A binder for the flagellar protein FliS has to cover a helical surface on which aliphatic and aromatic side chains lie close to charged ones. The chemical problem is to shield the nonpolar parts from water without leaving a buried charge or hydrogen-bonding group unpaired.

The target sequence was: MQHNVHQLGVQAYGAARRTQTPLRVIVELYDAMLCAVAHAKQAKLEGRPENEFRAVERATQVLLGLDGVLNHDDSRARPLAETLHAYYKTTLVQVHRARAAKSPDAELRYASVQRQILTMREAFAAVAGVPSLVAQRSEKTA

The starting design, a 94-residue minibinder, was: LLELLKFFIDAVNDMSPEQYEALQRILAGVFNTEKLFDLYRKVFKDDDDDDWNPEEIVEEVLDDDSDEDSEELSEAVEQALNIILKLVEEVKKL

Here is the predicted structure of the unmutated complex.
Amino acid sequence: MQHNVHQLGVQAYGAARRTQTPLRVIVELYDAMLCAVAHAKQAKLEGRPENEFRAVERATQVLLGLDGVLNHDDSRARPLAETLHAYYKTTLVQVHRARAAKSPDAELRYASVQRQILTMREAFAAVAGVPSLVAQRSEKTA
Amino acid sequence: LLELLKFFIDAVNDMSPEQYEALQRILAGVFNTEKLFDLYRKVFKDDDDDDWNPEEIVEEVLDDDSDEDSEELSEAVEQALNIILKLVEEVKKL
Repeated sequence: MQHNVHQLGVQAYGAARRTQTPLRVIVELYDAMLCAVAHAKQAKLEGRPENEFRAVERATQVLLGLDGVLNHDDSRARPLAETLHAYYKTTLVQVHRARAAKSPDAELRYASVQRQILTMREAFAAVAGVPSLVAQRSEKTA
Repeated sequence: LLELLKFFIDAVNDMSPEQYEALQRILAGVFNTEKLFDLYRKVFKDDDDDDWNPEEIVEEVLDDDSDEDSEELSEAVEQALNIILKLVEEVKKL
């Protein structure tokens, strides 16, 4: 009974809540951003500007949201927070440049954004303990 | 840039479990946890109609032969990875 108090509390919290860690949430938000940009690219290819606008709006929601949750007040976190702020700002600019562009330049710009989001997603996944999307693909083909 | 990512992943995989957990706490501290979970709930609350499949998207991205990346985006990613790598090295000293 004695050893079960600590184990039960940890197990009950994890099982009952299914709460994700902050870093796993970050990875899921990056996946949402990646998917939104993919939807915008597809909408551009299909000539469906209303769908493209909605997809860009969703990518913007995620980017601005991520930027808005950065902790700039902690001196230890501040250099990384400032760097991530610059990344989110730059990514947002590039997404809107892609939307404003005409085919086929627009699709190349969206693809570049997707590659850079994927790169950062993979970095956070490694630290979060989330499976790599790239390594899993290579493993299956091997 | 992919070479930097591979180096980054190798550096993380070389960490002890205690070092890895310390890195996780430090990196998570960059974000306001309460606001982060609020954002997550907002982003995913209206998603029951969307069919999101990041695995298919990655396959398309990796099959793209284009090497043309925005210099501004590449520099931003490189700087972020290098700053996190600096944190990795500091944690390994503990």

All structures and effects on binding described here were computed from modelled interfaces, and none was measured. Each mutant carried changes to the binder and was compared with the incumbent, the best design up to that point.

## Mutant 1

The first mutant combined p.Trp52Phe and p.Asp67Val, both in loops. Trp52 had rested on target Ala32, Cys35 and Arg58, whereas Asp67 had no regular partner. Predicted binding was essentially unchanged, and the starting design stayed. Phe52 met target Asp31 and Cys35, while Val67 lay against target Ala111 and Ser112, its backbone hydrogen-bonded to Arg115. The changes may have been individually neutral or may have cancelled.

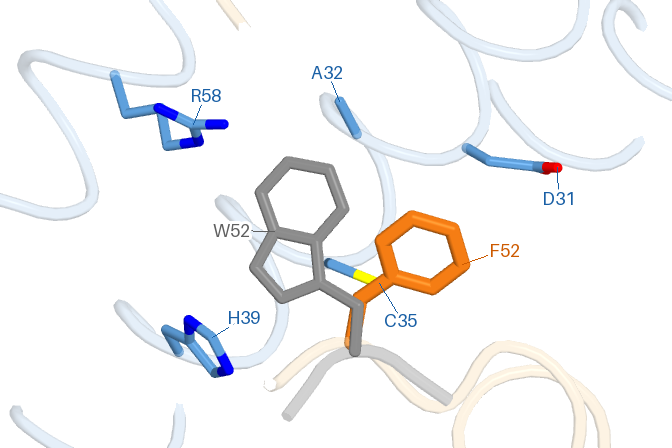
The p.Trp52Phe site, with the old side chain in gray, the new one in orange, and target residues including Asp31, Cys35 and Arg58 in blue. Here and below, any dashes link polar atoms that lie close in one sampled model; the discussion ignores those that don't recur across predictions.

## Mutant 2

The change p.Phe31Lys replaced a loop residue nestled among target Ile26, Val69, Leu70, Leu84 and Phe124, while p.Glu72Lys altered a helix 5 residue that grazed target Thr90, Gln94 and Arg97. The pair was predicted to destabilize the complex severely and was discarded. Lys31 formed a salt bridge with target Asp73, and binder Val30 lost its backbone hydrogen bond to target Asn71. Vacating a hydrophobic pocket probably cost more than the ion pair returned, although position 72 may have contributed.

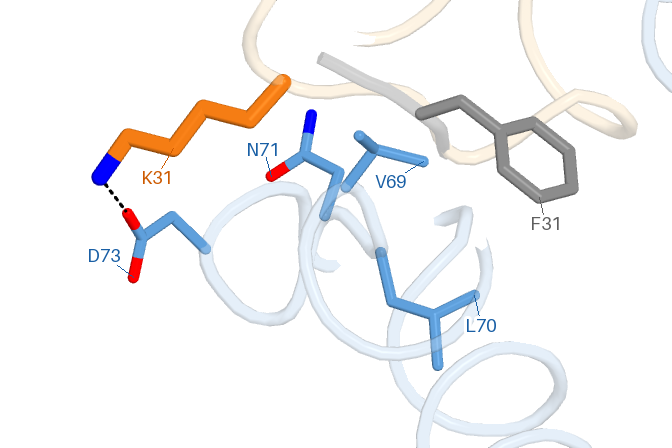
The p.Phe31Lys site by target Val69, Leu70, Asn71 and Asp73, with the old binder superposed on the new pose.

## Mutant 3

Next came p.Leu27Pro in helix 2 and p.Leu39Gln in helix 3. Leu27 had touched target Leu23, Phe124 and Val127, and Leu39 had covered target Leu29, Gly65 and Leu66. A large predicted loss ruled the pair out. Pro27 hardly reached FliS, and Gln39 left the target leucines, hydrogen-bonding to the backbone of target Gln61. Lost nonpolar contact and helix distortion by proline were both plausible causes.

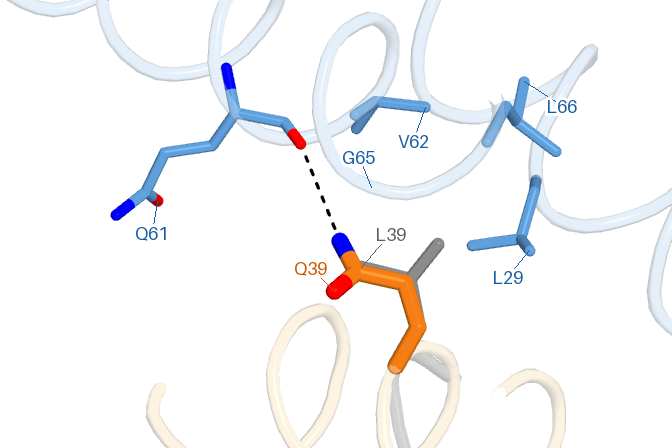
The p.Leu39Gln site with target Leu29, Gln61, Gly65 and Leu66.

## Mutant 4

The changes p.Asp48Tyr and p.Asp50Ser replaced loop aspartates that had no persistent contact with FliS. They were predicted to improve binding, and both entered the incumbent. Tyr48 hydrogen-bonded to target His39 and lay against it, Arg54 and Arg58, while binder Ser50 remained free. Binder Asp46 and Asp49 also gained salt bridges to target Arg58. The ring may have anchored the loop, though the serine could also have helped to reshape it.

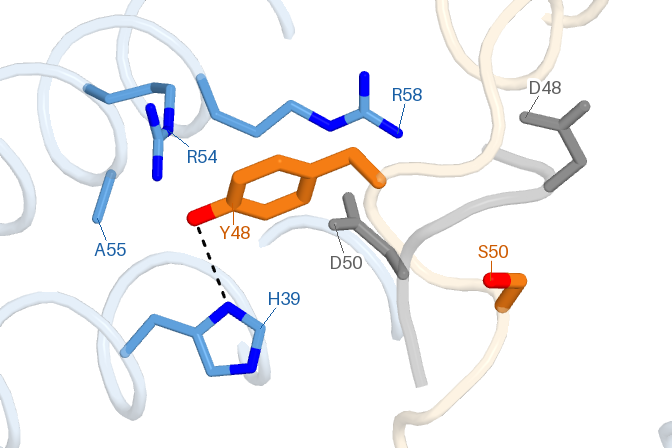
The p.Asp48Tyr and p.Asp50Ser sites by target His39, Arg54 and Arg58, with the old binder superposed on the new pose.

## Mutant 5

This mutant paired p.Gln24Ile in helix 2 with p.Leu36Tyr in helix 3. Gln24 had touched target Leu23 and hydrogen-bonded to the Val127 backbone; binder Leu36 had sat on target Pro22, Val25 and Ile26. The combination was computed to be unfavorable and was dropped. Ile24 still touched target Val127 but could not supply that hydrogen bond, and Tyr36 exchanged target Ile26 for Val69. Either the missing bond or an ill-fitting ring could have been responsible.

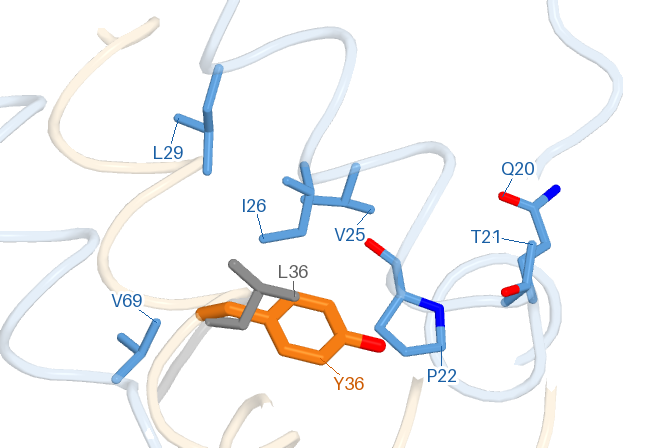
The p.Leu36Tyr site with target Pro22, Val25, Ile26 and Val69.

## Mutant 6

The loop changes p.Asp49Asn and p.Ser70Asp were made together. Asp49 had paired with target Arg58, and Ser70 had contacted target Gln94 and Ser112. With no clear gain or loss predicted, the incumbent stood. Asn49 gave up the salt bridge, while Asp70 added a hydrogen bond to target Gln94, possibly an even exchange of polar interactions.

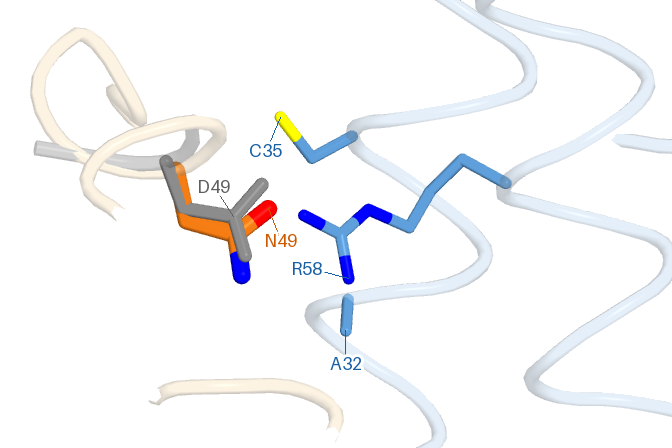
The p.Asp49Asn site with target Ala32, Cys35 and Arg58.

## Mutant 7

Here p.Leu27Phe enlarged a residue touching target Leu23 and Val127, and p.Phe44Ala removed a helix 3 ring lying on target Glu28 and Ala32. The mutant was predicted to impair binding and was not kept. Phe27 additionally reached target Leu80 and Phe124, but Ala44 had no lasting contact. The loss at position 44 may have outweighed the added coverage, or Phe27 may itself have fitted poorly.

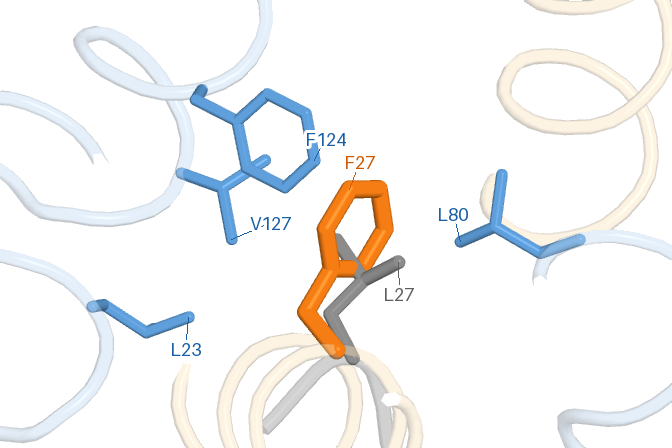
The p.Leu27Phe site with target Leu23, Leu80, Phe124 and Val127.

## Mutant 8

Before p.Ile9Val in helix 1 and p.Lys42Arg in helix 3, the original residues only brushed target Ala126 and Gln61, respectively. The pair was computed to be neutral and was not adopted. The replacements made the same glancing contacts, as might be expected of conservative changes at the rim of an interface.

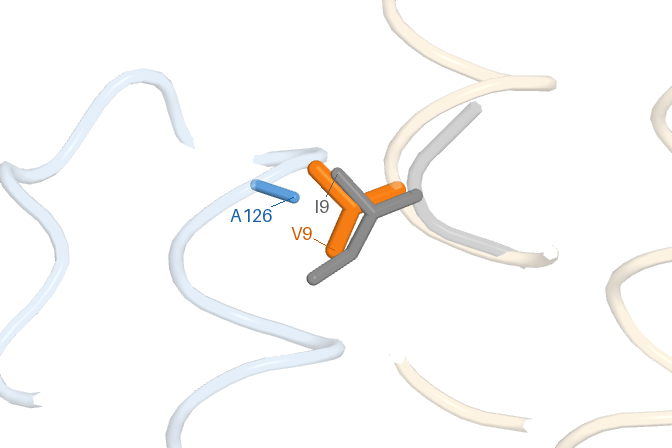
The p.Ile9Val site beside target Ala126.

## Mutant 9

The change p.Phe31Val was combined with p.Asp49Asn. In the incumbent, Phe31 touched target Ile26, Leu70, Leu84 and Phe124, and Asp49 paired with target Arg58. Predicted stability barely moved, so the incumbent remained. Val31 contacted target Ile26 and Val69, and Asn49 settled on target Ala32 and Cys35. The contrast with lysine suggested that nonpolar character mattered more than size at position 31.

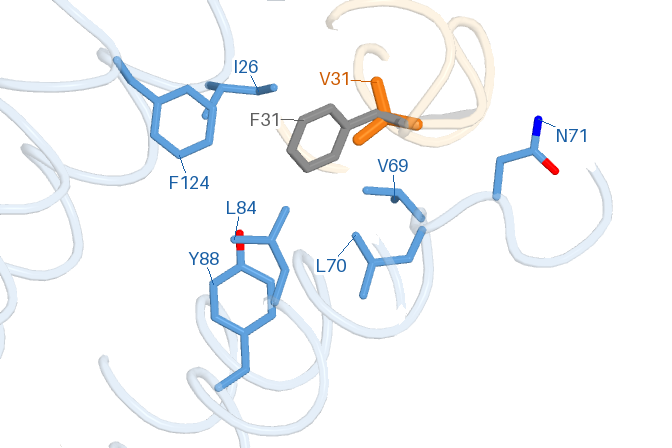
The p.Phe31Val site with target Ile26, Val69, Leu70, Leu84 and Phe124.

## Mutant 10

In this mutant, p.Val12Ile extended a helix 1 residue that skimmed target Ala126 and Val127, and p.Tyr48Trp replaced the ring on target His39, Arg54 and Arg58. The predicted effect was negligible, and neither change was retained. Ile12 engaged its neighbours more fully. Trp48 stayed against target His39 and Arg58 without the hydrogen bond, suggesting that an aromatic face might suffice there.

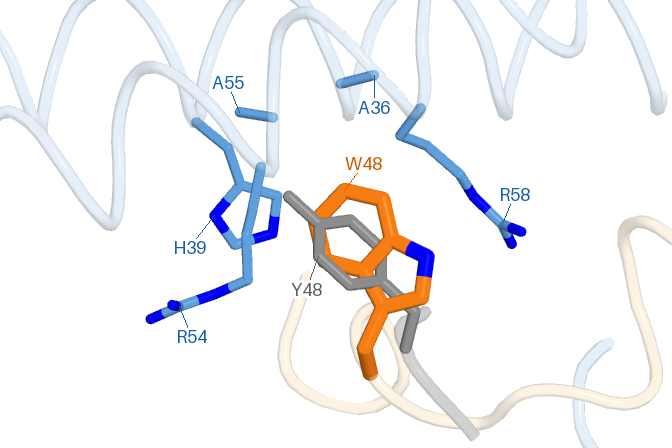
The p.Tyr48Trp site with target His39, Arg54 and Arg58.

## Mutant 11

The change p.Phe31Val returned alongside p.Leu36Ile. Phe31 had occupied the pocket around target Leu70 and Leu84, and Leu36 had covered target Pro22, Val25 and Ile26. Binding was predicted to be comparable to that of the incumbent, which stayed. Val31 again met target Ile26 and Val69, while Ile36 kept the leucine's partners and added target Leu29 and Val69. Both sites appeared to tolerate a branched aliphatic substitute.

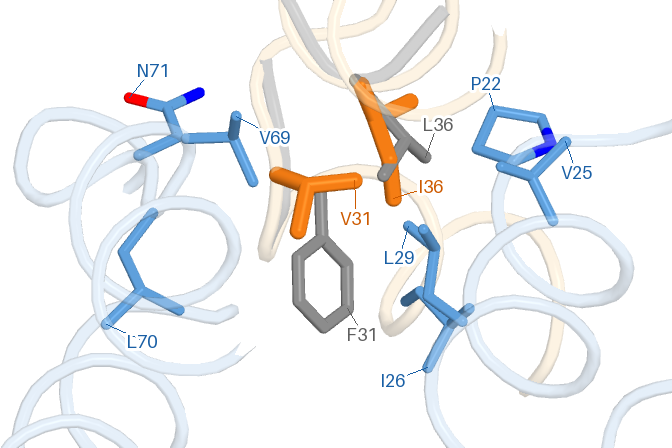
The p.Phe31Val and p.Leu36Ile sites with target Pro22, Val25, Ile26, Leu29 and Val69.

## Mutant 12

The next pair was p.Asp67Val and p.Ala76Leu. Asp67 lacked a stable partner, and Ala76, in helix 5, touched target Tyr87. Predicted to stabilize the complex, this mutant became the incumbent. Val67 lay on target Ala111, Ser112 and Arg115, hydrogen-bonding through its backbone to the arginine, and Leu76 spanned target Ala86, Tyr87 and Thr90. Added nonpolar burial was the likely reason. Val67 had brought no predicted gain alongside Phe52, but neither mutant isolated its effect.

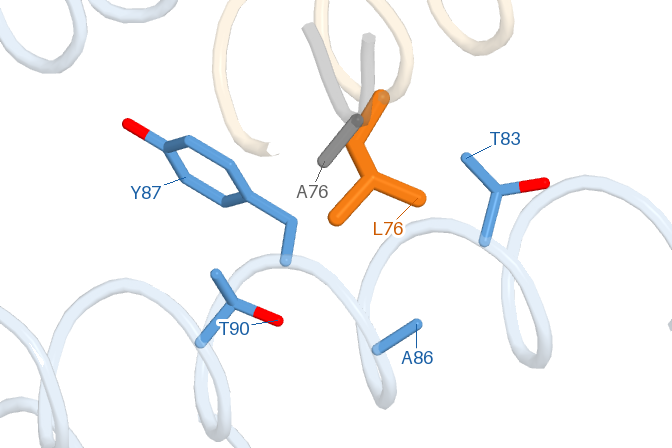
The p.Ala76Leu site with target Thr83, Ala86, Tyr87 and Thr90.

## Mutant 13

The change p.Phe37Met replaced a helix 3 ring resting on target Val25, and p.Ser70Asp altered a residue whose backbone hydrogen-bonded to target Ser112. The complex was predicted to be about as stable as before, and the incumbent was retained. Both interactions survived, which suggested that neither required the original side chain.

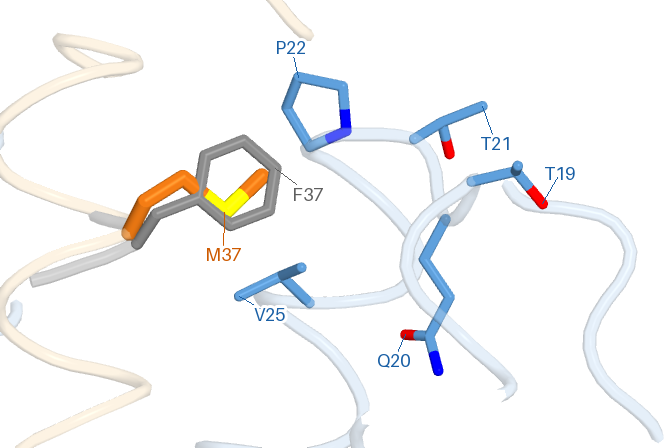
The p.Phe37Met site with target Thr21, Pro22 and Val25.

## Mutant 14

This mutant joined p.Ile26Val in helix 2 to p.Val43Phe in helix 3. Binder Ile26 had touched target Arg76, and Val43 had fitted against target Leu29, Gln61 and Val62. The result was a predicted loss, and the pair was set aside. Val26 kept its partner, but Phe43 lost target Leu29 and the valine's backbone hydrogen bond to target Arg58. Binder Leu39, Phe44 and Tyr48 also lost interactions, as though the larger ring had displaced its neighbours.

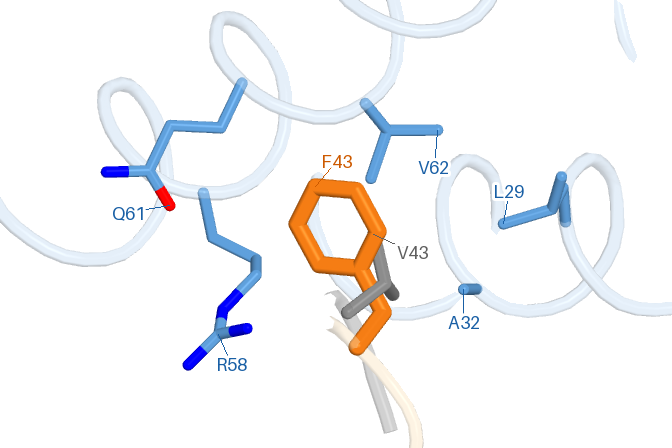
The p.Val43Phe site with target Leu29, Arg58, Gln61 and Val62.

## Mutant 15

The changes p.Leu36Arg and p.Asp51Leu replaced the leucine on target Pro22, Val25 and Ile26 and a loop aspartate hydrogen-bonded to target His39. They were predicted to destabilize the complex and were discarded. Arg36 no longer touched target Pro22, and Leu51 found no consistent partner. A charge on a nonpolar patch, the lost hydrogen bond, or both could explain the result.

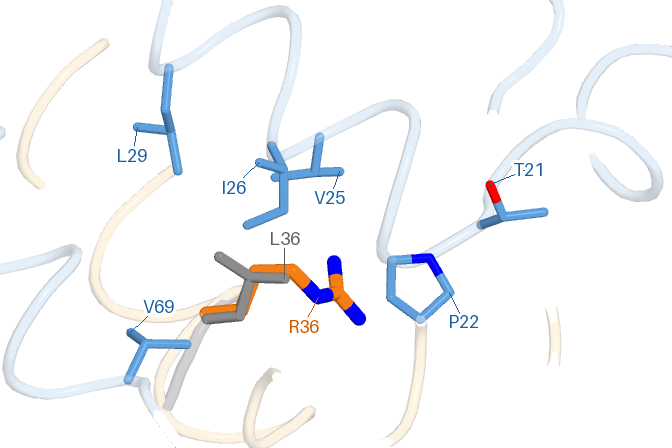
The p.Leu36Arg site with target Pro22, Val25 and Ile26.

## Mutant 16

Here p.Asp49Asn accompanied p.Asp63Glu. Asp49 had touched target Ala32 and Cys35 and paired with Arg58, whereas binder Asp63, in helix 4, had no sustained contact. Predicted binding stayed level, leaving the incumbent in place. Asn49 lost only the salt bridge, and Glu63 formed one with target Arg137. Since every mutant carrying Asn49 was computed to be neutral, the charge at position 49 seemed dispensable.

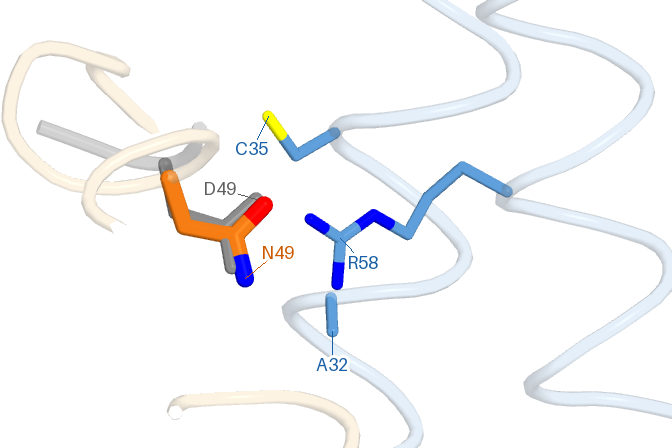
The p.Asp49Asn site beside target Ala32, Cys35 and Arg58.

## Mutant 17

The loop change p.Asn32Thr was made with p.Leu36Phe. Asn32 had shared a backbone hydrogen bond with target Val69, and Leu36 had rested on target Pro22, Val25 and Ile26. The pair was predicted to impair binding and was rejected. Thr32 added a hydrogen bond to target Val69, and Phe36 extended to target Leu29 and Val69, so these contacts did not explain the outcome. Together with the tyrosine result, it hinted that rings fitted position 36 poorly.

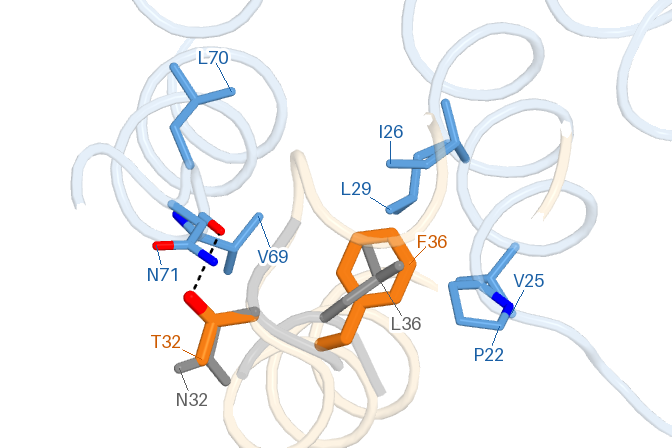
The p.Leu36Phe and p.Asn32Thr sites with target Pro22, Val25, Ile26, Leu29 and Val69.

## The resulting design

Mutant 12 was the best design overall, carrying p.Asp48Tyr, p.Asp50Ser, p.Asp67Val and p.Ala76Leu. Its interface was modelled with confidence and represented a large predicted gain over the start.

Its sequence was: LLELLKFFIDAVNDMSPEQYEALQRILAGVFNTEKLFDLYRKVFKDDYDSDWNPEEIVEEVLDDDSVEDSEELSELVEQALNIILKLVEEVKKL

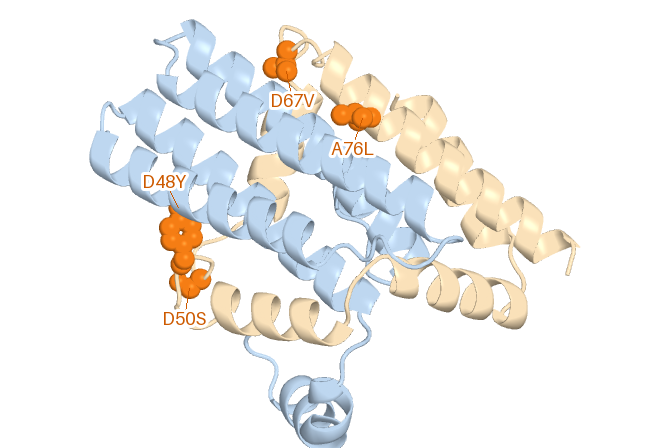
The whole final complex, with FliS in pale blue, the binder in pale orange, and side chains that differ from the start as orange spheres.

## What the predictions favored

Because the changes came in pairs, preferences at single positions remained inferences. The predictions favored a nonpolar core at binder positions 27, 31, 36, 39, 43 and 44, facing the surface around target Leu23, Ile26, Leu29 and Leu66. The best-supported binder residues were leucine at 27 and 39, phenylalanine or valine at 31, leucine or isoleucine at 36, a compact valine at 43 and phenylalanine at 44. Binder Tyr20, Leu73 and Val77 also lined the interface but were never varied.

Around this core, the predictions favored an aromatic residue at 48 against target His39 and Arg58, accompanied by serine at 50. They also favored valine at 67 near target Ala111 together with leucine at 76 over target Tyr87, and retention of the hydrogen bonds from binder Gln24 and Asp51. They disfavored mutants with positive charge at 31 or 36, rings at 36 or 43, proline at 27, glutamine at 39 or alanine at 44. Exchanging peripheral salt bridges or hydrogen bonds brought no predicted gain.